# Reshaping a minibinder's interface with a NusG-like domain

The binder covers a mixed surface on its target, a NusG-like N-terminal domain-containing protein from Bacillaceae. A proline-rich loop lies at one end, strand residues and neighbouring loops form the middle, and a helix with both polar and nonpolar side chains lies at the other end.

Target sequence: MTEWSEDLKYKTGWFACKVTSGHEMKVANELKKLIQHPKWSQYIFDVFVPTEKTVDKKGKEKLKVLIKENIYIKMVLTQDVYSAIKIEGFRTPLPPKDPSPVPEEQMQGLFRFRND

Starting binder sequence: NFFDDADDFRSALQMFVLTLRHAIEEGDPDGRRLARTARDQLEVAEAGAPESILENEEVRETVRELRRLIRRLLR

Computed backbone of the complex, before any changes:
């Protein structure tokens, strides 16, 4: 279990986070519940998975995950928040040993793939 | 070192690959700015990774693709 020292400054912004392959939407949907939670809503603001709308060969609309094993969380990343988001299927914010927010302009480019 | 797994390093780069490919495909007027940010972030990521990760063949392939996209947008 990764524990950050209290010497580490907390960071705020959008974080790329690694999840188990194939579980991107499942993990993201569970974490979205924290946005509405009385305690966690102050720290966890949004969850996003880049997707593309597709139609399978049977004609059914589906969302295709565009970046496998990744989700994006807008949050104040403290040790307590880290513990709250480490649910089944969640692996780690990136980089694992010193997570860094994704630059805002890069997130704006990703939001074109927002379908939730 | 911020990374100890080659797959985590590649995962951190995948968003840049997606966004730059899209910028090229759509002729995004901000494509050059996005490429400069991706270039700067790649430098930070490479500086924070051990040689064993940077020598991984799948990492090398991803970095090559990302650099190709950057070069195309910046000319």
């Amino acid at each position: 279990m990764t524990e950050w020292s209290e010497d580490l400054k907390y960071k705020t912004g959008w974080f790329a986070c690694k999840v188990t392959s194939g579980h991107e939407m499942k993990v993201a949907n569970e974490l979205k519940k924290l946005i509405q939670h009385p305690k966690w809503s102050q720290y966890i603001f949004d969850v996003f998975v880049p997707t593309e709308k597709t139609v399978d060969k049977k004609g059914k609309e589906k969302l295709k995950v565009l970046i496998k094993e990744n989700i994006y969380i807008k949050m104040v990343l403290t040790q307590d928040v880290y513990s709250a988001i480490k649910i089944e299927g969640f692996r780690t914010p990136l980089p694992p040993k010193d997570p860094s927010p994704v630059p805002e302009e890069q997130m704006q480019g990703l939001f074109r793939f927002r379908n939730d | 070192n911020f990374f100890d797994d080659a797959d985590d390093f590649r995962s951190a780069l995948q968003m840049f690959v997606l966004t730059l490919r899209h910028a090229i495909e759509e002729g995004d007027p901000d494509g050059r700015r996005l490429a400069r940010t991706a270039r700067d972030q790649l430098e930070v990521a490479e500086a924070g990774a051990p040689e064993s990760i940077l020598e991984n063949e799948e990492v090398r392939e991803t970095v090559r693709e990302l650099r190709r996209l950057i070069r195309r947008l910046l000319r």

All structures and effects described here are predictions from a structural model, plausible but not confirmed by measurement.

The N-terminal loop of the 75-residue binder rests on target residues P95 to D98. Its first helix runs from target K18 past Y72 to F113, and its second helix meets target P103, E105 and Q106. Each variant is made from, and compared with, the best design so far, called the parent. Substitutions always refer to the binder.

## Along the binder's two contact helices

The first variant combines S11Y and E26V, and is predicted to diminish binding sharply. In the parent, binder S11 lies close enough to target N70 for a backbone hydrogen bond, while binder E26 only grazes target R112. The variant cannot be placed reliably on the target. A tyrosine may be too bulky for the serine's space, though the two substitutions are not tested apart.

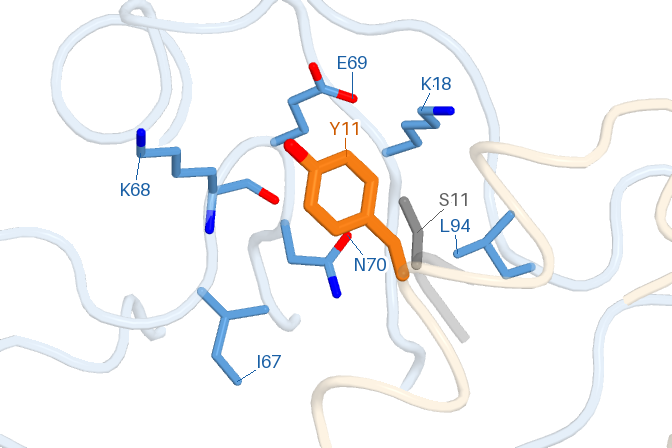
S11Y laid onto the parent's pose, with the old side chain gray, the new one orange, and target residues including K18, I67 and N70 blue. Dashes in these pictures mark polar contacts in a single prediction; the text goes by what most predictions agree on, which may be fewer bonds.

With T37A, the modelled interaction gets weaker. Binder T37 leans on target P103 and Q106 and hydrogen-bonds to E105. Alanine has neither the hydroxyl nor the branching methyl group, so it probably gives up both polar contact and packing.

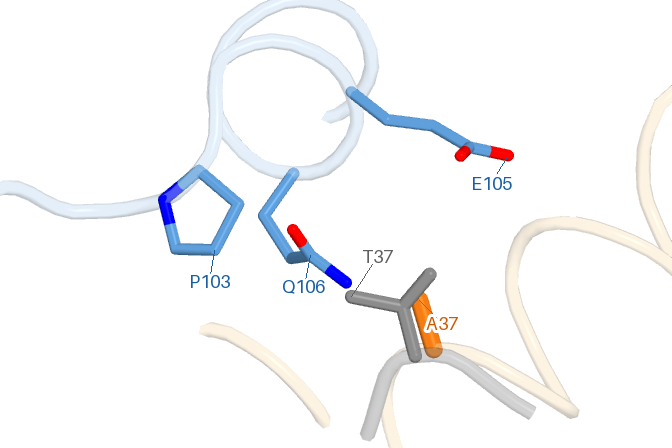
T37A beside target P103, E105 and Q106.

For H22E, the predicted effect is negative. Binder H22 hydrogen-bonds to target R112 and lies against both R112 and F113. Glutamate could in principle pair with the arginine, but that possibility apparently does not make up for the fit of the histidine ring.

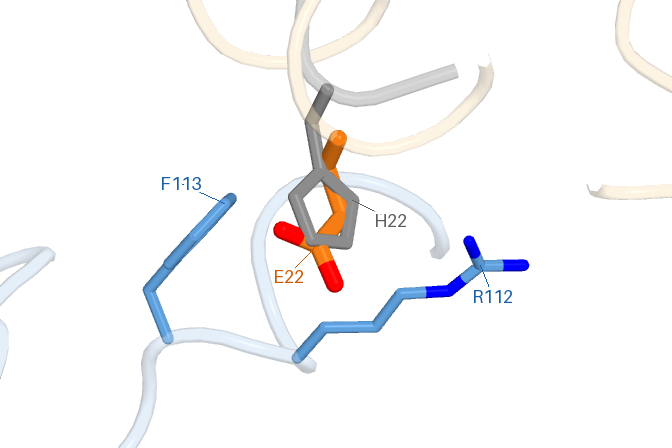
H22E beside target R112 and F113.

A variant carrying D8L and T37N is much less likely to bind, by the model. Binder D8 forms a salt bridge with target K18 while touching L94 and P96. Leucine might suit those nonpolar neighbours but cannot pair with lysine, and asparagine changes the shape that binder position 37 presents to target P103. Either change could contribute.

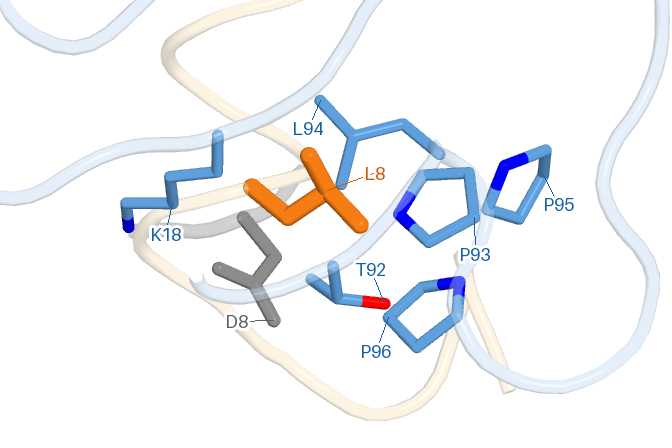
D8L overlaid on the parent's pose, near target K18, L94 and P96.

Together, T19Y and Q41Y have a strongly negative predicted effect. Binder T19 hydrogen-bonds to target Q106 and sits against G109 and L110, while binder Q41 touches target P103. Glycine has no side chain and lets a partner helix come very close, which may leave no room for a ring at position 19.

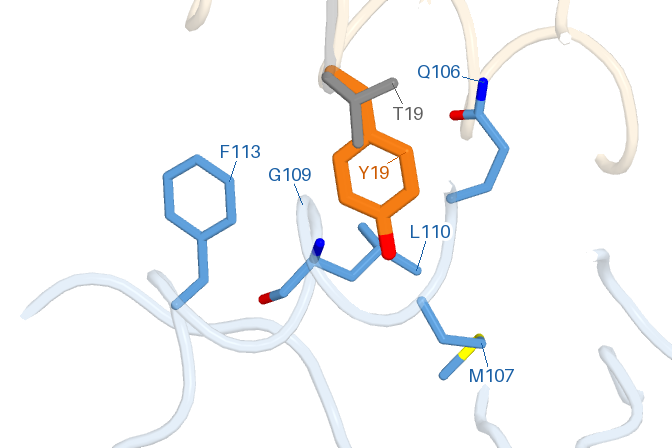
T19Y overlaid on the parent's pose, near target Q106, G109 and L110.

L34I is predicted to diminish binding. Binder L34 contacts target E105 and Q106, with a backbone hydrogen bond to the latter. Isoleucine is the same size but branches nearer the backbone, so the loss may reflect its shape or its lower preference for a helix.

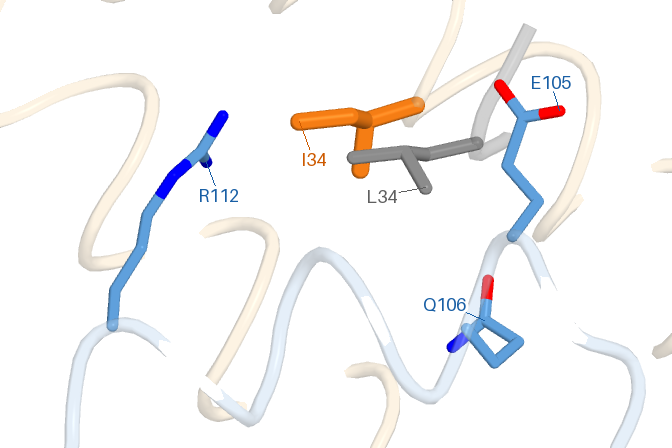
L34I with target E105, Q106 and R112.

## Facing the target's strands and helix

D7N makes the modelled interaction weaker. In the parent, binder D7 has a backbone hydrogen bond with target K18. The similarly sized asparagine could in principle keep it, and the variant has no dependable bound structure, so the contacts leave this result unexplained.

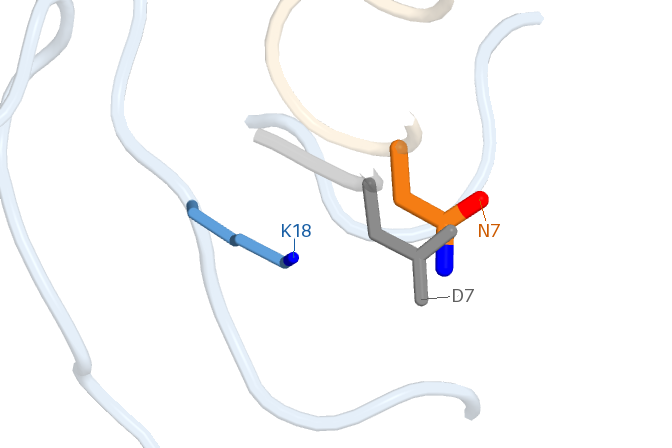
D7N beside target K18.

Pairing D7T with S11W is predicted to diminish binding greatly. The replaced residues make backbone hydrogen bonds with target K18 and N70, respectively. Both variants with a large aromatic group at binder position 11 fare badly, which suggests crowding near target N70, although each carries a second change.

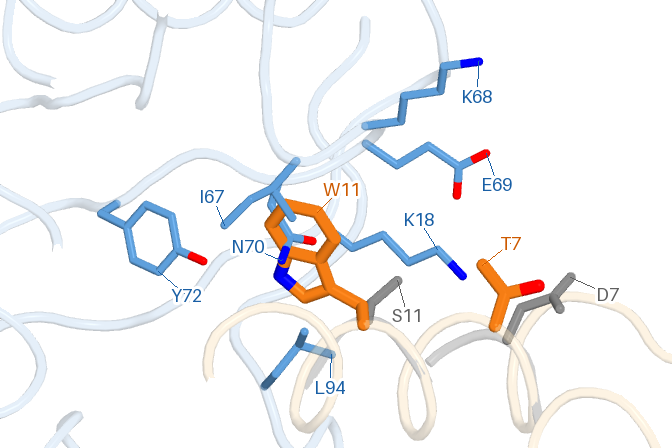
S11W and D7T laid onto the parent's pose, near target K18, N70 and Y72.

T19Y alone leaves the design far less likely to bind, by the model. This substitution therefore does harm without Q41Y. The likely reason is that tyrosine cannot fit against target G109 and L110 while keeping threonine's hydrogen bond to Q106. The starting design is still the parent.

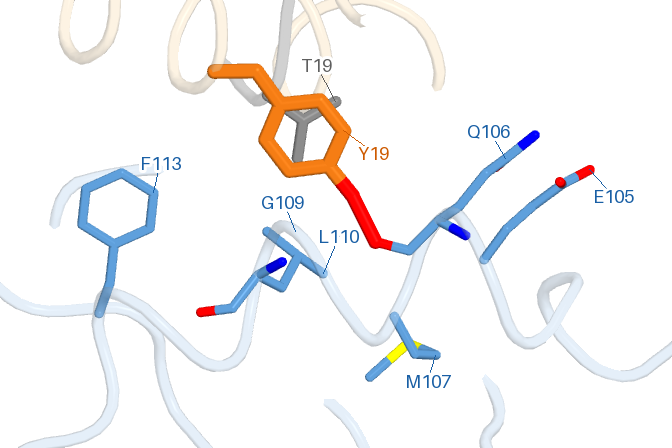
T19Y among target Q106, G109, L110 and F113.

M15H is predicted to boost binding greatly. Binder M15 sits among target Y72, V102, Q106 and L110. Histidine keeps all these neighbours and adds a hydrogen bond to Y72 and a backbone hydrogen bond with Q106. The site is partly polar, so it plausibly rewards a ring that both fills space and offers hydrogen-bonding nitrogens.

Other contacts adjust. Binder D4 shifts its packing from target K97 to P96, and target Q106 gains packing with binder T19 while losing its contact with T37 and its backbone bond with L34. The M15H variant becomes the parent.

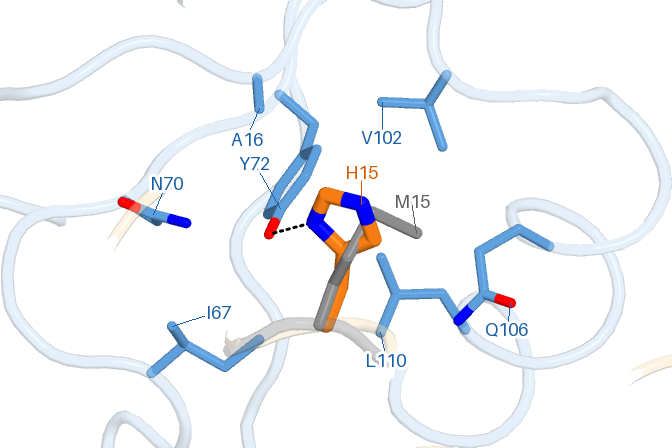
M15H among target Y72, V102, Q106 and L110.

## The target's loops and the flanks of the interface

With D4E and L18Y, the modelled interaction gets much weaker. Binder Y18 touches the same target residues as leucine did: L66, I67 and F113. Binder E4 rests on target P96 and K97 but lacks the salt bridge that D4 makes to K97 in this parent.

Further away, binder H15 loses both its hydrogen bonds, and binder D8 loses contact with target L94. The larger ring may nudge the helix out of position, though D4E could share the responsibility. A side chain can keep its own neighbours while contacts elsewhere suffer.

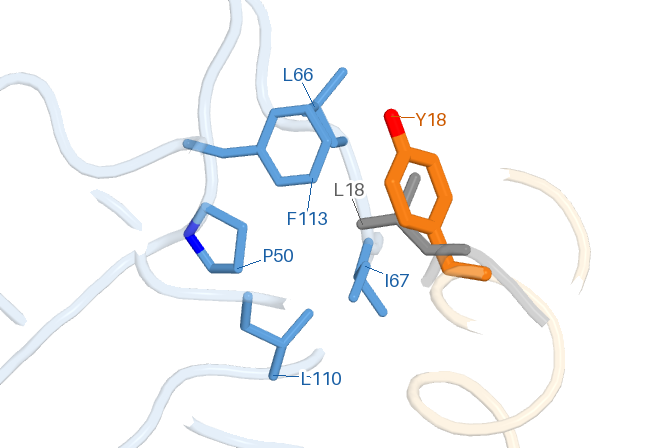
L18Y against target L66, I67 and F113.

The predicted effect of F3L is strongly negative. Binder F3 lies on target P95, and with leucine the model finds no convincing bound arrangement. Aromatic rings stack well on proline, so hydrophobicity alone is probably insufficient here.

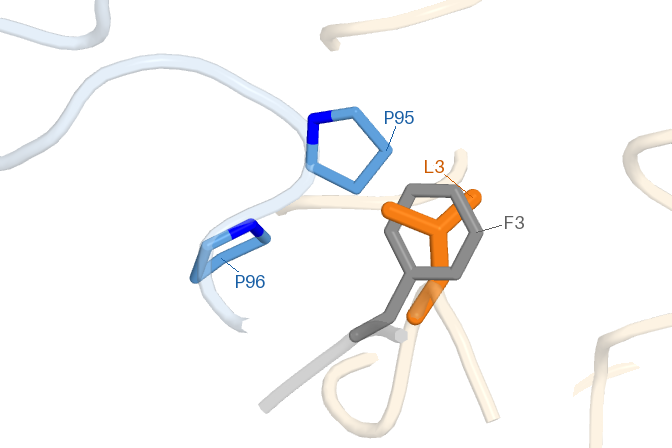
F3L beside target P95 and P96.

Combining F3I and H22Y makes the design much less likely to bind, by the model. It removes the ring on target P95 and replaces the histidine that contacts target R112 and F113. Given the F3L result, losing phenylalanine could be enough to explain the drop, so tyrosine at position 22 cannot be judged separately.

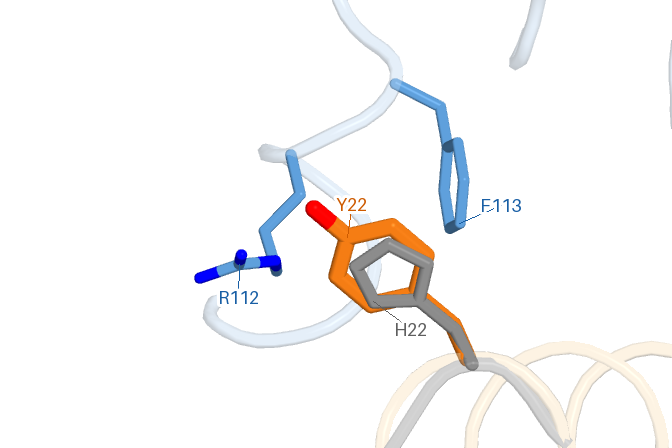
H22Y overlaid on the parent's pose, beside target R112 and F113.

For D7S with D30N, the predicted effect is positive. In this parent, binder D7 makes only marginal contact with target K18, whereas S7 hydrogen-bonds to it. Binder F3 also gains contact with target P96 as D4 loses it. Position 30 has no lasting contact with the target before or after, so serine is the likelier contributor, though this is not isolated. Both substitutions pass into the new parent.

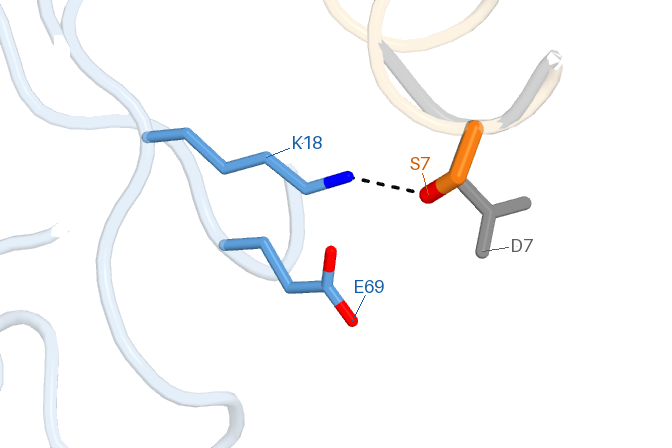
D7S near target K18 and E69.

S7E with D8Q is predicted to diminish binding severely. Both of the parent's residues engage target K18, S7 through a hydrogen bond and D8 through a salt bridge. The variant moves the negative charge one position along and lengthens both side chains. The lysine seems to need precisely placed partners rather than just a nearby acid.

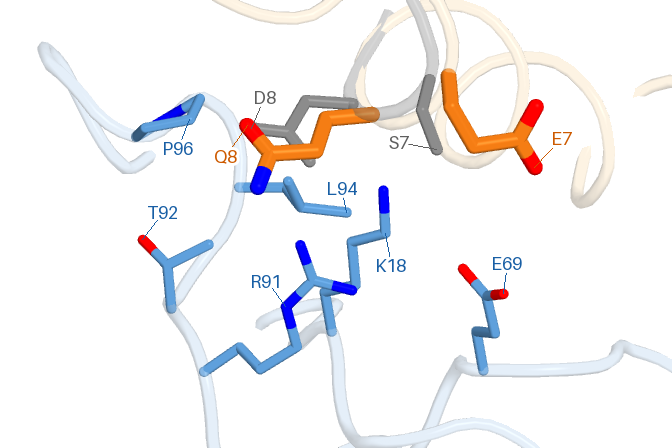
D8Q and S7E laid onto the parent's pose, near target K18, L94 and P96.

With F2E and D28W, the modelled interaction gets stronger. Binder F2 touches target P95 and D98 and shares a backbone-to-backbone hydrogen bond with K97, whereas E2 simply rests against K97. At the other flank, binder position 28 trades a salt bridge with target R112 for tryptophan packing across G109, R112 and F113. That broad cover may outweigh the lost contacts, and glutamate may suit the nearby lysine, but the two effects cannot be separated. Both substitutions are kept.

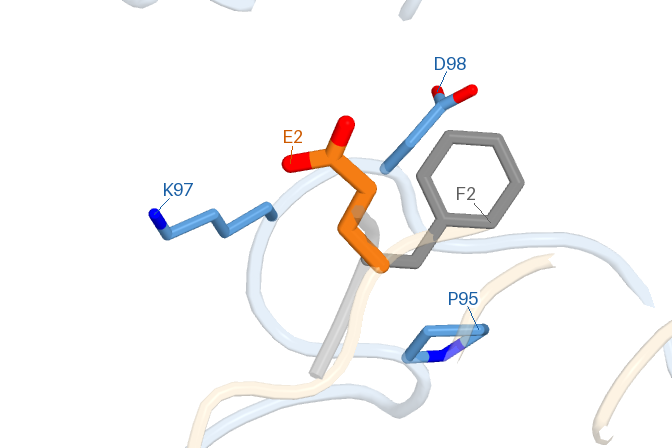
F2E beside target P95, K97 and D98.

## The interface as a whole

The best design carries F2E, D7S, M15H, D28W and D30N. Its interface is modelled with confidence, and it is predicted to be far more likely to bind than the starting design.

Final binder sequence: NEFDDASDFRSALQHFVLTLRHAIEEGWPNGRRLARTARDQLEVAEAGAPESILENEEVRETVRELRRLIRRLLR

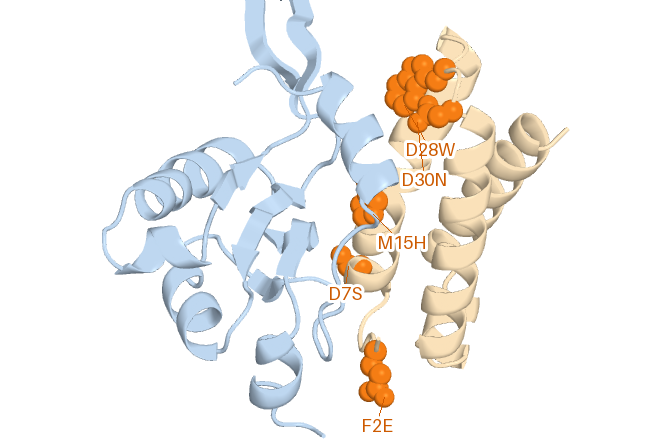
The final complex, with the target pale blue, the binder pale orange, and side chains that differ from the start as orange spheres.

At the centre, the predictions favor histidine at binder position 15, where it combines packing with hydrogen bonds to target Y72 and Q106. This is the only gain traced to a single substitution. Around it, they favor a compact threonine at 19 against target G109 and, on evidence from paired changes, a small serine at 11 and leucine at 18.

On one flank, they favor an aromatic ring at binder position 3 over the target's prolines, with serine at 7 and aspartate at 8 as short partners for target K18. On the other, they favor histidine at 22 and, as tested alongside glutamate at 2, tryptophan at 28 over target R112 and F113. In the binder's second helix, leucine at 34 is preferred to isoleucine, and threonine at 37 to alanine.

The changes to avoid, by the same predictions, are bulky rings at binder positions 11, 18 and 19, removal of the ring at 3, and acidic side chains whose only merit is a positive charge nearby.